# Minibinder variants against a Streptomyces nucleic acid-binding protein

The target is a nucleic acid-binding protein from Streptomyces, possibly a single domain of it.

Target sequence: MATTYDFPSDLLAGQEELHQVRAELSALLKRLPWSVEPLEGFSDDTGWRKVERPASPGWSADEQAEVEKLRQRERELAVFVSTHRYWSEITGPDQVRARSELKRAHEAPLPPTPPGSA

Starting binder sequence: YSLREMYYYILYQVLKDYYKVIKARGGSEEEDLEEVRKDFLWQFEDEMPEEEPEAVFNFFKSQL

This is the structural model for those sequences.
Amino acid sequence: MATTYDFPSDLLAGQEELHQVRAELSALLKRLPWSVEPLEGFSDDTGWRKVERPASPGWSADEQAEVEKLRQRERELAVFVSTHRYWSEITGPDQVRARSELKRAHEAPLPPTPPGSA
Amino acid sequence: YSLREMYYYILYQVLKDYYKVIKARGGSEEEDLEEVRKDFLWQFEDEMPEEEPEAVFNFFKSQL
């Protein structure tokens, strides 16, 4: 890496939280039923191909509220990060590179990798 | 509604927020909208296929 950008701490913190929110959303959506509304399943094995859809209980009000909460936080952080004043201090190709590096900041090797932090 | 429709609604709100911030900085409408487009695509390119955020942006632009 030839260049390391000195990101403001609030921008780094915002990007880190955005990553966490998106990871939490992904995990939550994988656990939730495939449809938000309740739908009956069906199975059609009488044709030339088996067609099957599992029943979906839909989402509870609490599940919907949690996804909405996380989506609203994603919105807030996306706006904060993307429209941060720091980007006006960087021009041209450096801005493209700096934005790419910000997105990957959580992937950078960090000296403190505490084995007992789990 | 579907998970995708819920997300599109949020993305549309993000575009409104971006435009409000960027427009306040000045510049022509064309310059501001191009900046909104670039920032939006950058922010969401890894979350879904690029054509989907671009479609949301184009819809937002058509409603101005």
């Amino acid at each position: 890496m030839a260049t390391t950008y000195d990101f403001p701490s609030d921008l780094l913190a915002g990007q880190e939280e955005l990553h966490q929110v998106r990871a939490e959303l992904s995990a939550l959506l994988k656990r939730l039923p495939w449809s938000v509304e309740p739908l009956e399943g069906f199975s059609d094995d009488t044709g030339w191909r088996k067609v099957e859809r599992p029943a979906s209980p839909g989402w509870s009000a609490d599940e919907q509220a949690e996804v909405e909460k996380l989506r609203q936080r994603e919105r807030e952080l996306a706006v904060f990060v993307s429209t941060h004043r720091y980007w006006s201090e960087i021009t041209g190709p450096d801005q493209v590179r700096a934005r790419s590096e910000l997105k990957r900041a959580h992937e950078a090797p960090l000296p403190p990798t505490p084995p007992g932090s789990a | 509604y579907s998970l995708r429709e819920m997300y599109y609604y949020i993305l549309y709100q993000v575009l409104k927020d971006y435009y409000k911030v960027i427009k306040a900085r000045g510049g022509s409408e064309e310059e501001d909208l191009e900046e909104v487009r670039k920032d939006f695509l950058w922010q969401f390119e890894d979350e879904m296929p690029e054509e989907e955020p671009e479609a949301v942006f184009n819809f937002f632009k058509s409603q101005l």

All structures and binding changes described here are computational predictions, not experimental observations.

## Where the binder's helices meet the target

The first candidate carries F44W, in helix 2 of the binder, and its computed binding is about the same as that of the starting design. F44 rests against target A78, and tryptophan does likewise, while binder W42 loses its contact with target S82. There seems to be room for the larger ring but no benefit from it. The starting design remains the reference, the best design so far, on which each new candidate is built.

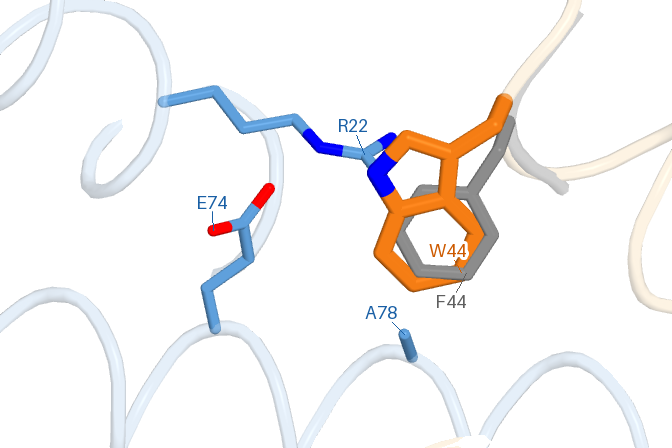
F44W beside target R22, E74 and A78, with the old side chain in gray, the new one in orange and target residues in blue. These views use one predicted model apiece and draw its polar contacts as dashes; the description keeps to bonds found in a majority of the models.

One position along, E45Y is computed to be strongly unfavorable. E45 forms a salt bridge with target K103, which a neutral tyrosine cannot reproduce. The candidate cannot be placed reliably on the target, so its new contacts are unknown, but losing that charge pair is a plausible cause. E45 stays.

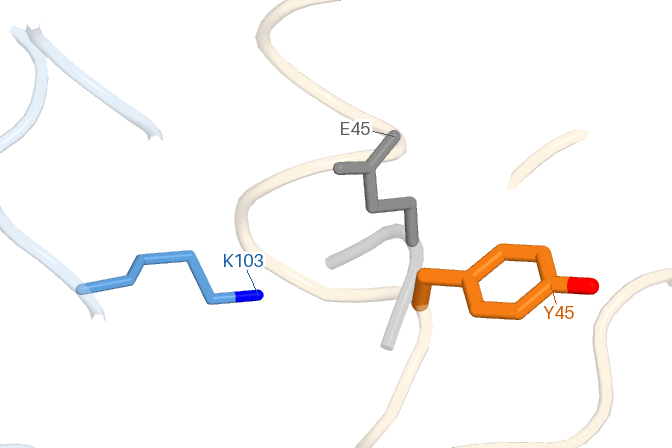
E45Y and target K103.

The next candidate combines L3E and Y18D in helix 1 and is predicted to bind far more weakly. In the reference, L3 lies against target L29 and W59. Y18 covers target V79, S82 and T83, and hydrogen-bonds to S82 and the backbone of A78. Both mutations put a carboxylate where a largely nonpolar side chain meets the target, and shielding a charge from water is usually costly. No dependable complex emerges, and the loss cannot be assigned to either mutation alone. Both are dropped.

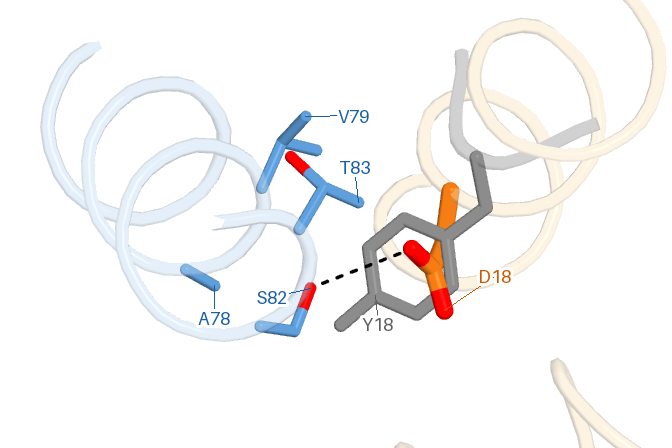
Y18D with target A78, V79, S82 and T83.

With V14Q, in the middle of helix 1, computed binding goes down sharply. V14 sits against target R75. Although arginine has a charged tip, its hydrocarbon stem can be a good partner for a small hydrophobic residue. The longer, polar glutamine may fit poorly there, though the candidate's binding mode is too uncertain to confirm this. The reference keeps V14.

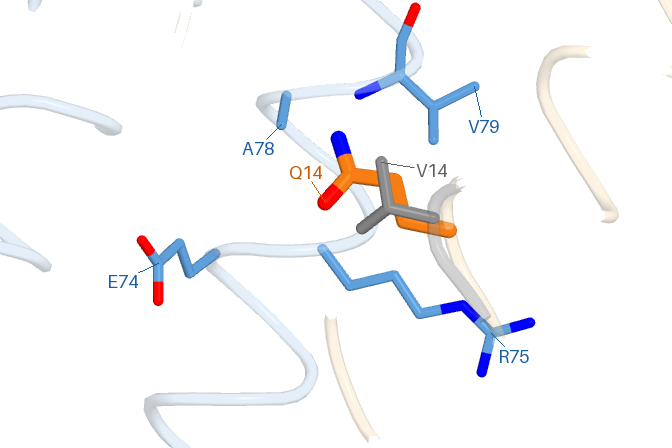
V14Q laid onto the reference's pose, near target E74, R75, A78 and V79.

Back in helix 2, W42Y is far inferior by the score. W42 reaches target V81, S82, R99 and K103 and also makes a backbone hydrogen bond with K103, so this one residue spans two helical stretches of the target. The tyrosine candidate has no reliable bound structure. Its smaller ring probably cannot cover the same surface, which shows why one aromatic residue is not always a safe substitute for another. W42 is retained.

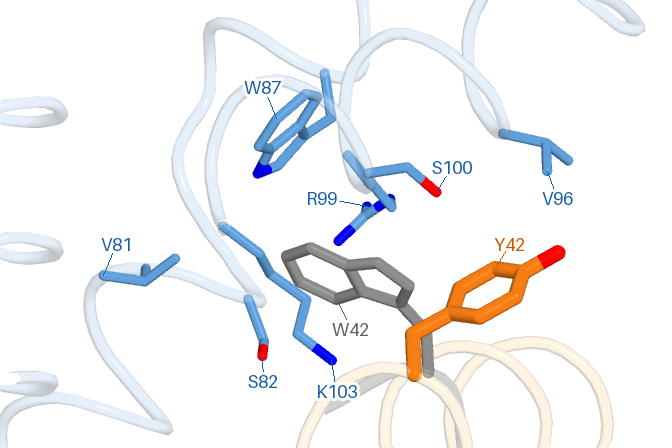
W42Y among target residues including V81, S82, R99 and K103.

## The patch around target A78

Y18F removes a single hydroxyl from helix 1, and the candidate is predicted to bind more tightly. The hydrogen bonds to target S82 and the A78 backbone disappear, but the ring still covers V79, S82 and T83 and now packs against A78 too. Elsewhere, binder F44 loosens its contact with target A78. A buried polar group has to give up its bonds to water, and the tyrosine's hydrogen bonds may not repay that cost. This candidate becomes the reference.

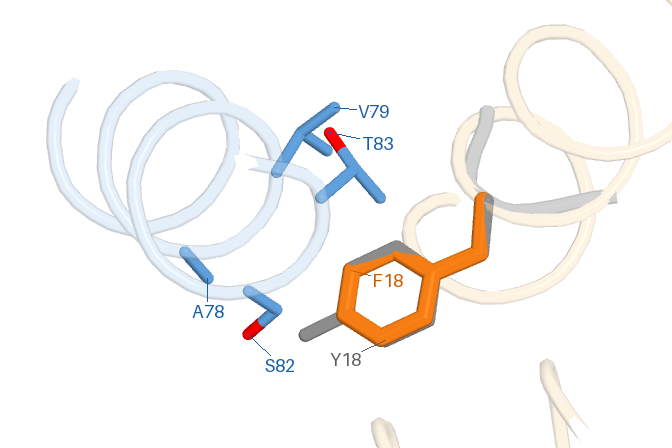
Y18F with target A78, V79, S82 and T83.

At the same position, F18W sends computed binding steeply down. Tryptophan still touches target S82 and T83 but gives up A78 and V79. Binder W42 also loses target V81 and S82, while binder D39 gains packing against target R99. The double ring appears too bulky for the site, disturbing the neighboring helix's contacts as well as its own. F18 stays in the reference.

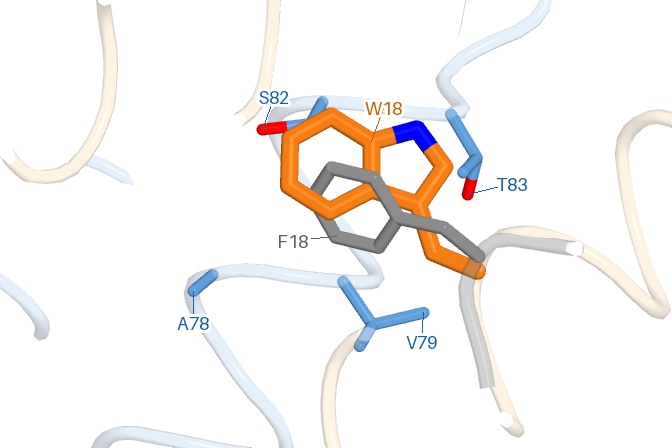
F18W with target A78, V79, S82 and T83.

The helix 2 mutation F44L is computed to be highly unfavorable. F44 only grazes target R22, E74 and A78 in the reference, and the leucine candidate cannot be positioned with confidence, so the contacts do not explain so large a loss. Since tryptophan is tolerated here, a broad aromatic ring may help support the binder's own structure. The mutation is discarded.

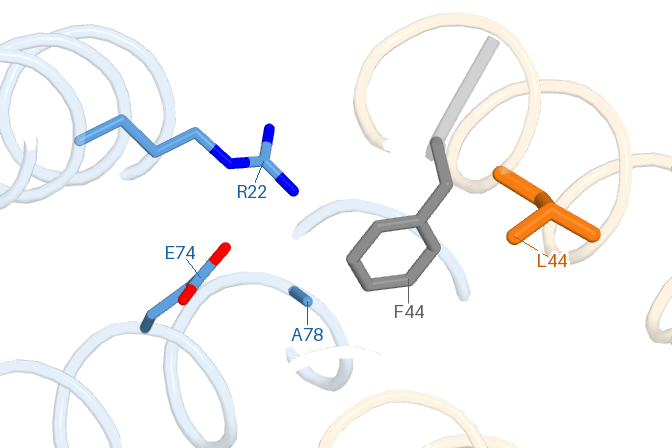
F44L laid onto the reference's pose, beside target R22, E74 and A78.

## The helical face around target E74

A candidate with both I10F and F18M, in helix 1, is superior by the score. I10 touches only target R71, whereas F10 extends across R71, E74 and R75. M18 keeps target V79 and T83 but lets go of A78 and S82. Meanwhile, binder D39 comes into contact with target S82, and binder Y7 loses its hydrogen bond to target E74.

The new ring may benefit from lying across the stems of long, charged side chains, and the flexible methionine may adapt well to a site that seems too tight for tryptophan. Neither mutation is tested alone, so the gain belongs to the pair. Both pass into the new reference.

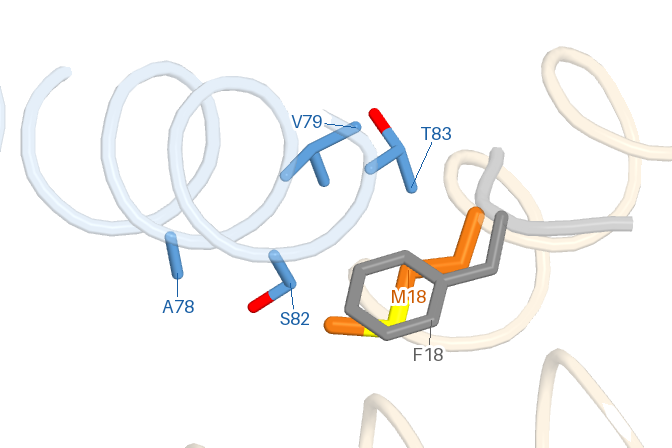
F18M with target A78, V79, S82 and T83.

Pairing F10Y in helix 1 with D39I in helix 2 gives a candidate predicted to bind more weakly. Y10 preserves the packing against target R71, E74 and R75 and adds a hydrogen bond to E74. I39 still touches target S82 but cannot form the aspartate's salt bridge with R99. The lost charge pair is a reasonable suspect, although the added hydroxyl could carry a cost too, and the two effects cannot be separated. The reference keeps F10 and D39.

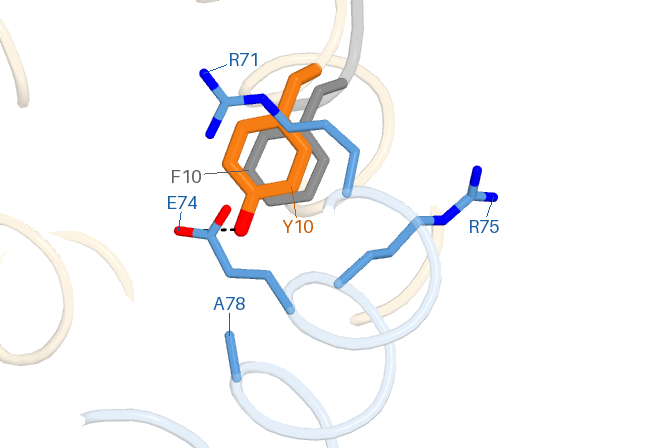
F10Y with target R71, E74, R75 and A78.

Computed binding goes down with F44H in helix 2. The phenylalanine brushes target R22, E74, A78 and K103, while histidine keeps only a faint contact with R22. Such light contacts offer little explanation. Histidine is aromatic but smaller and more polar, so the result fits the idea that this position needs a large, mostly hydrophobic ring. F44 remains.

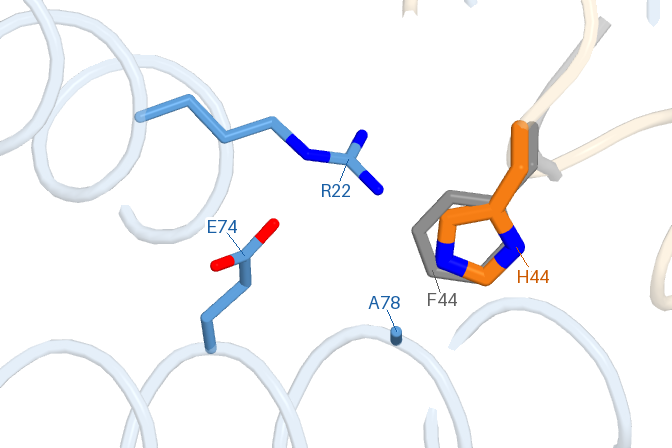
F44H beside target R22, E74 and A78.

## The binder's N-terminus and the target's arginines

Y1Q, in the loop at the binder's N-terminus, is computed to be favorable. Y1 makes only glancing contact with target V36 and E37, and Q1 has no persistent partner on the target, so the contacts do not account for the gain. One possibility is that a polar side chain suits this free end better than a poorly packed ring. The Q1 candidate is now the reference.

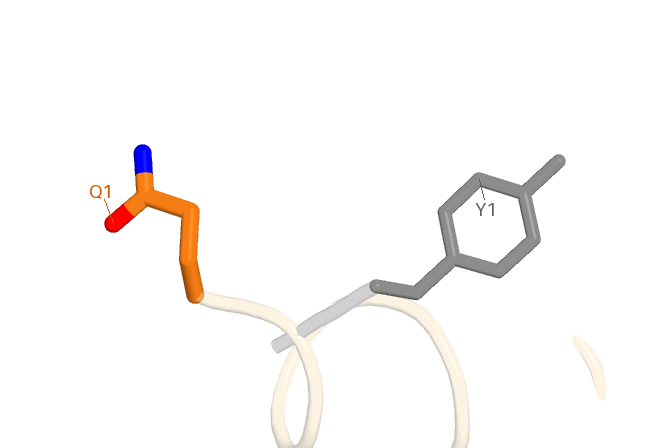
Y1Q, with the old binder laid onto the new pose and no target residue near enough to be drawn.

Two mutations in helix 2, E35R and E47Q, together leave computed binding essentially unchanged. E35 has no lasting contact with the target, and R35 brings a positive charge close to target R99. Q47 still lies against target R22 but lacks the glutamate's salt bridge to it. Both changes look electrostatically unhelpful, yet the pair is tolerated, perhaps because water screens these charges. Neither is carried forward.

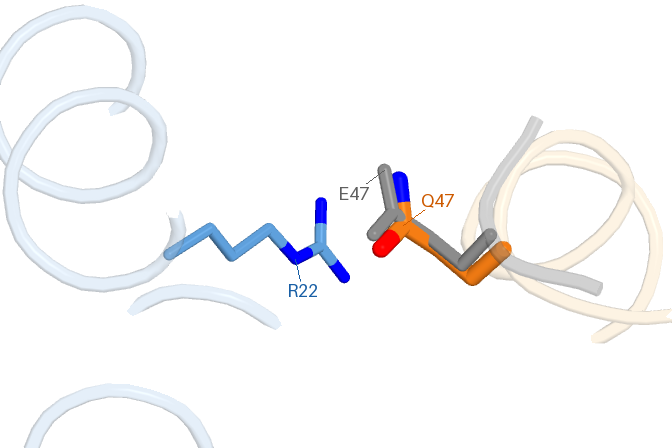
E47Q and target R22.

In helix 1, D17E is about level with the reference by the score. D17 forms a salt bridge with target R75 and touches V79. Glutamate, longer by one methylene, keeps the V79 contact but not the bridge, and binder Q13 also loses touch with target R75. Keeping a charge thus does not guarantee keeping its pairing, though this pairing seems to contribute little overall. D17 stays.

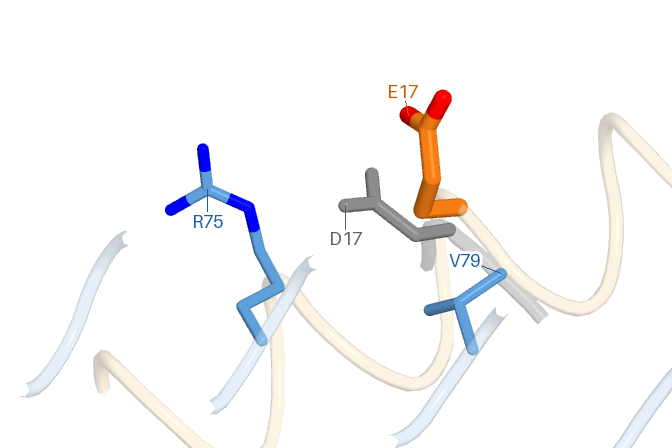
D17E with target R75 and V79.

E35N, in helix 2, is computed to be neutral. Neither the glutamate nor the asparagine engages the target consistently, which suggests that the interface is largely indifferent to the charge at this position. The reference is unchanged.

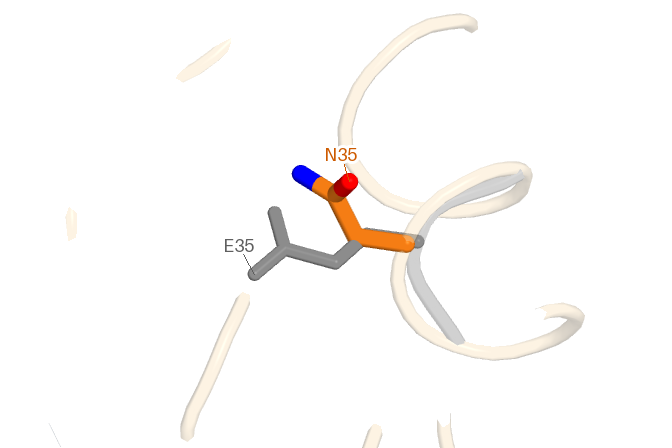
E35N, with no target residue near enough to be drawn.

A candidate with F44Y, also in helix 2, is predicted to bind about as tightly as the reference. Where F44 merely skims target R22, E74 and A78, tyrosine hydrogen-bonds to R22 and E74 and packs against A78. The new bonds may do no more than replace those the same groups would make with water, while the large ring that seems to matter here is preserved. The mutation is not adopted.

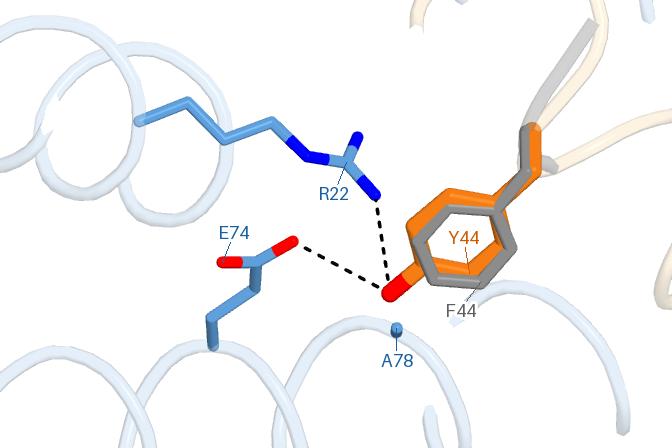
F44Y beside target R22, E74 and A78.

## The interface as a whole

The best design overall is the reference established by Y1Q. It differs from the starting design by Y1Q, I10F and Y18M, and is predicted to bind much more tightly, with a confidently modelled interface.

Final binder sequence: QSLREMYYYFLYQVLKDMYKVIKARGGSEEEDLEEVRKDFLWQFEDEMPEEEPEAVFNFFKSQL

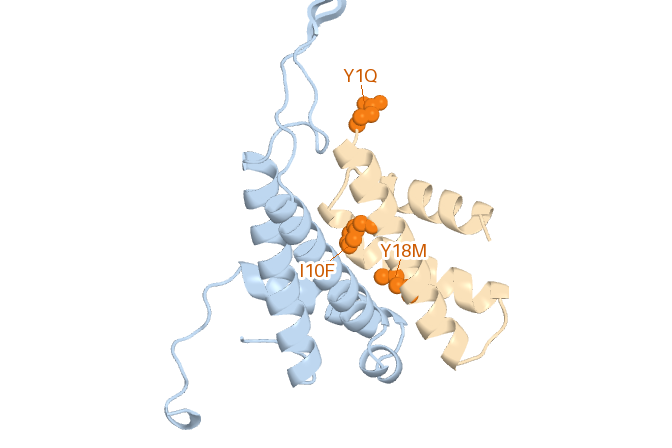
The final complex, with the target in pale blue, the binder in pale orange and the side chains changed by Y1Q, I10F and Y18M as orange spheres.

Along helix 1, the predictions favor well-sized hydrophobic side chains facing the target helix that carries R71 through T83. The best combination has phenylalanine at binder position 10 across target R71, E74 and R75, valine at 14 against R75, and methionine at 18 against V79 and T83. The support for F10 and M18 comes only as a pair. Among single changes at 18, phenylalanine is preferred to tyrosine and strongly preferred to tryptophan. Binder L3 and M6 extend the nonpolar contact to target W59, and glutamine is favored over tyrosine at the N-terminus.

Along helix 2, the predictions favor tryptophan at 42, spanning target V81, S82, R99 and K103, and glutamate at 45, paired with K103. Aspartate at 39, opposite target R99, is probably worth keeping too. Position 44 accepts phenylalanine, tyrosine or tryptophan, while positions 17, 35 and 47 tolerate the changes tried.

The predictions argue against glutamine at 14, acidic residues at 3 and 18 together, tryptophan at 18, tyrosine at 42 or 45, and leucine or histidine at 44. No candidate that adds a hydroxyl improves computed binding, even when it gains hydrogen bonds. On this target, the modelled preference is for closely fitting nonpolar packing, with the charge pairing to target K103 left intact.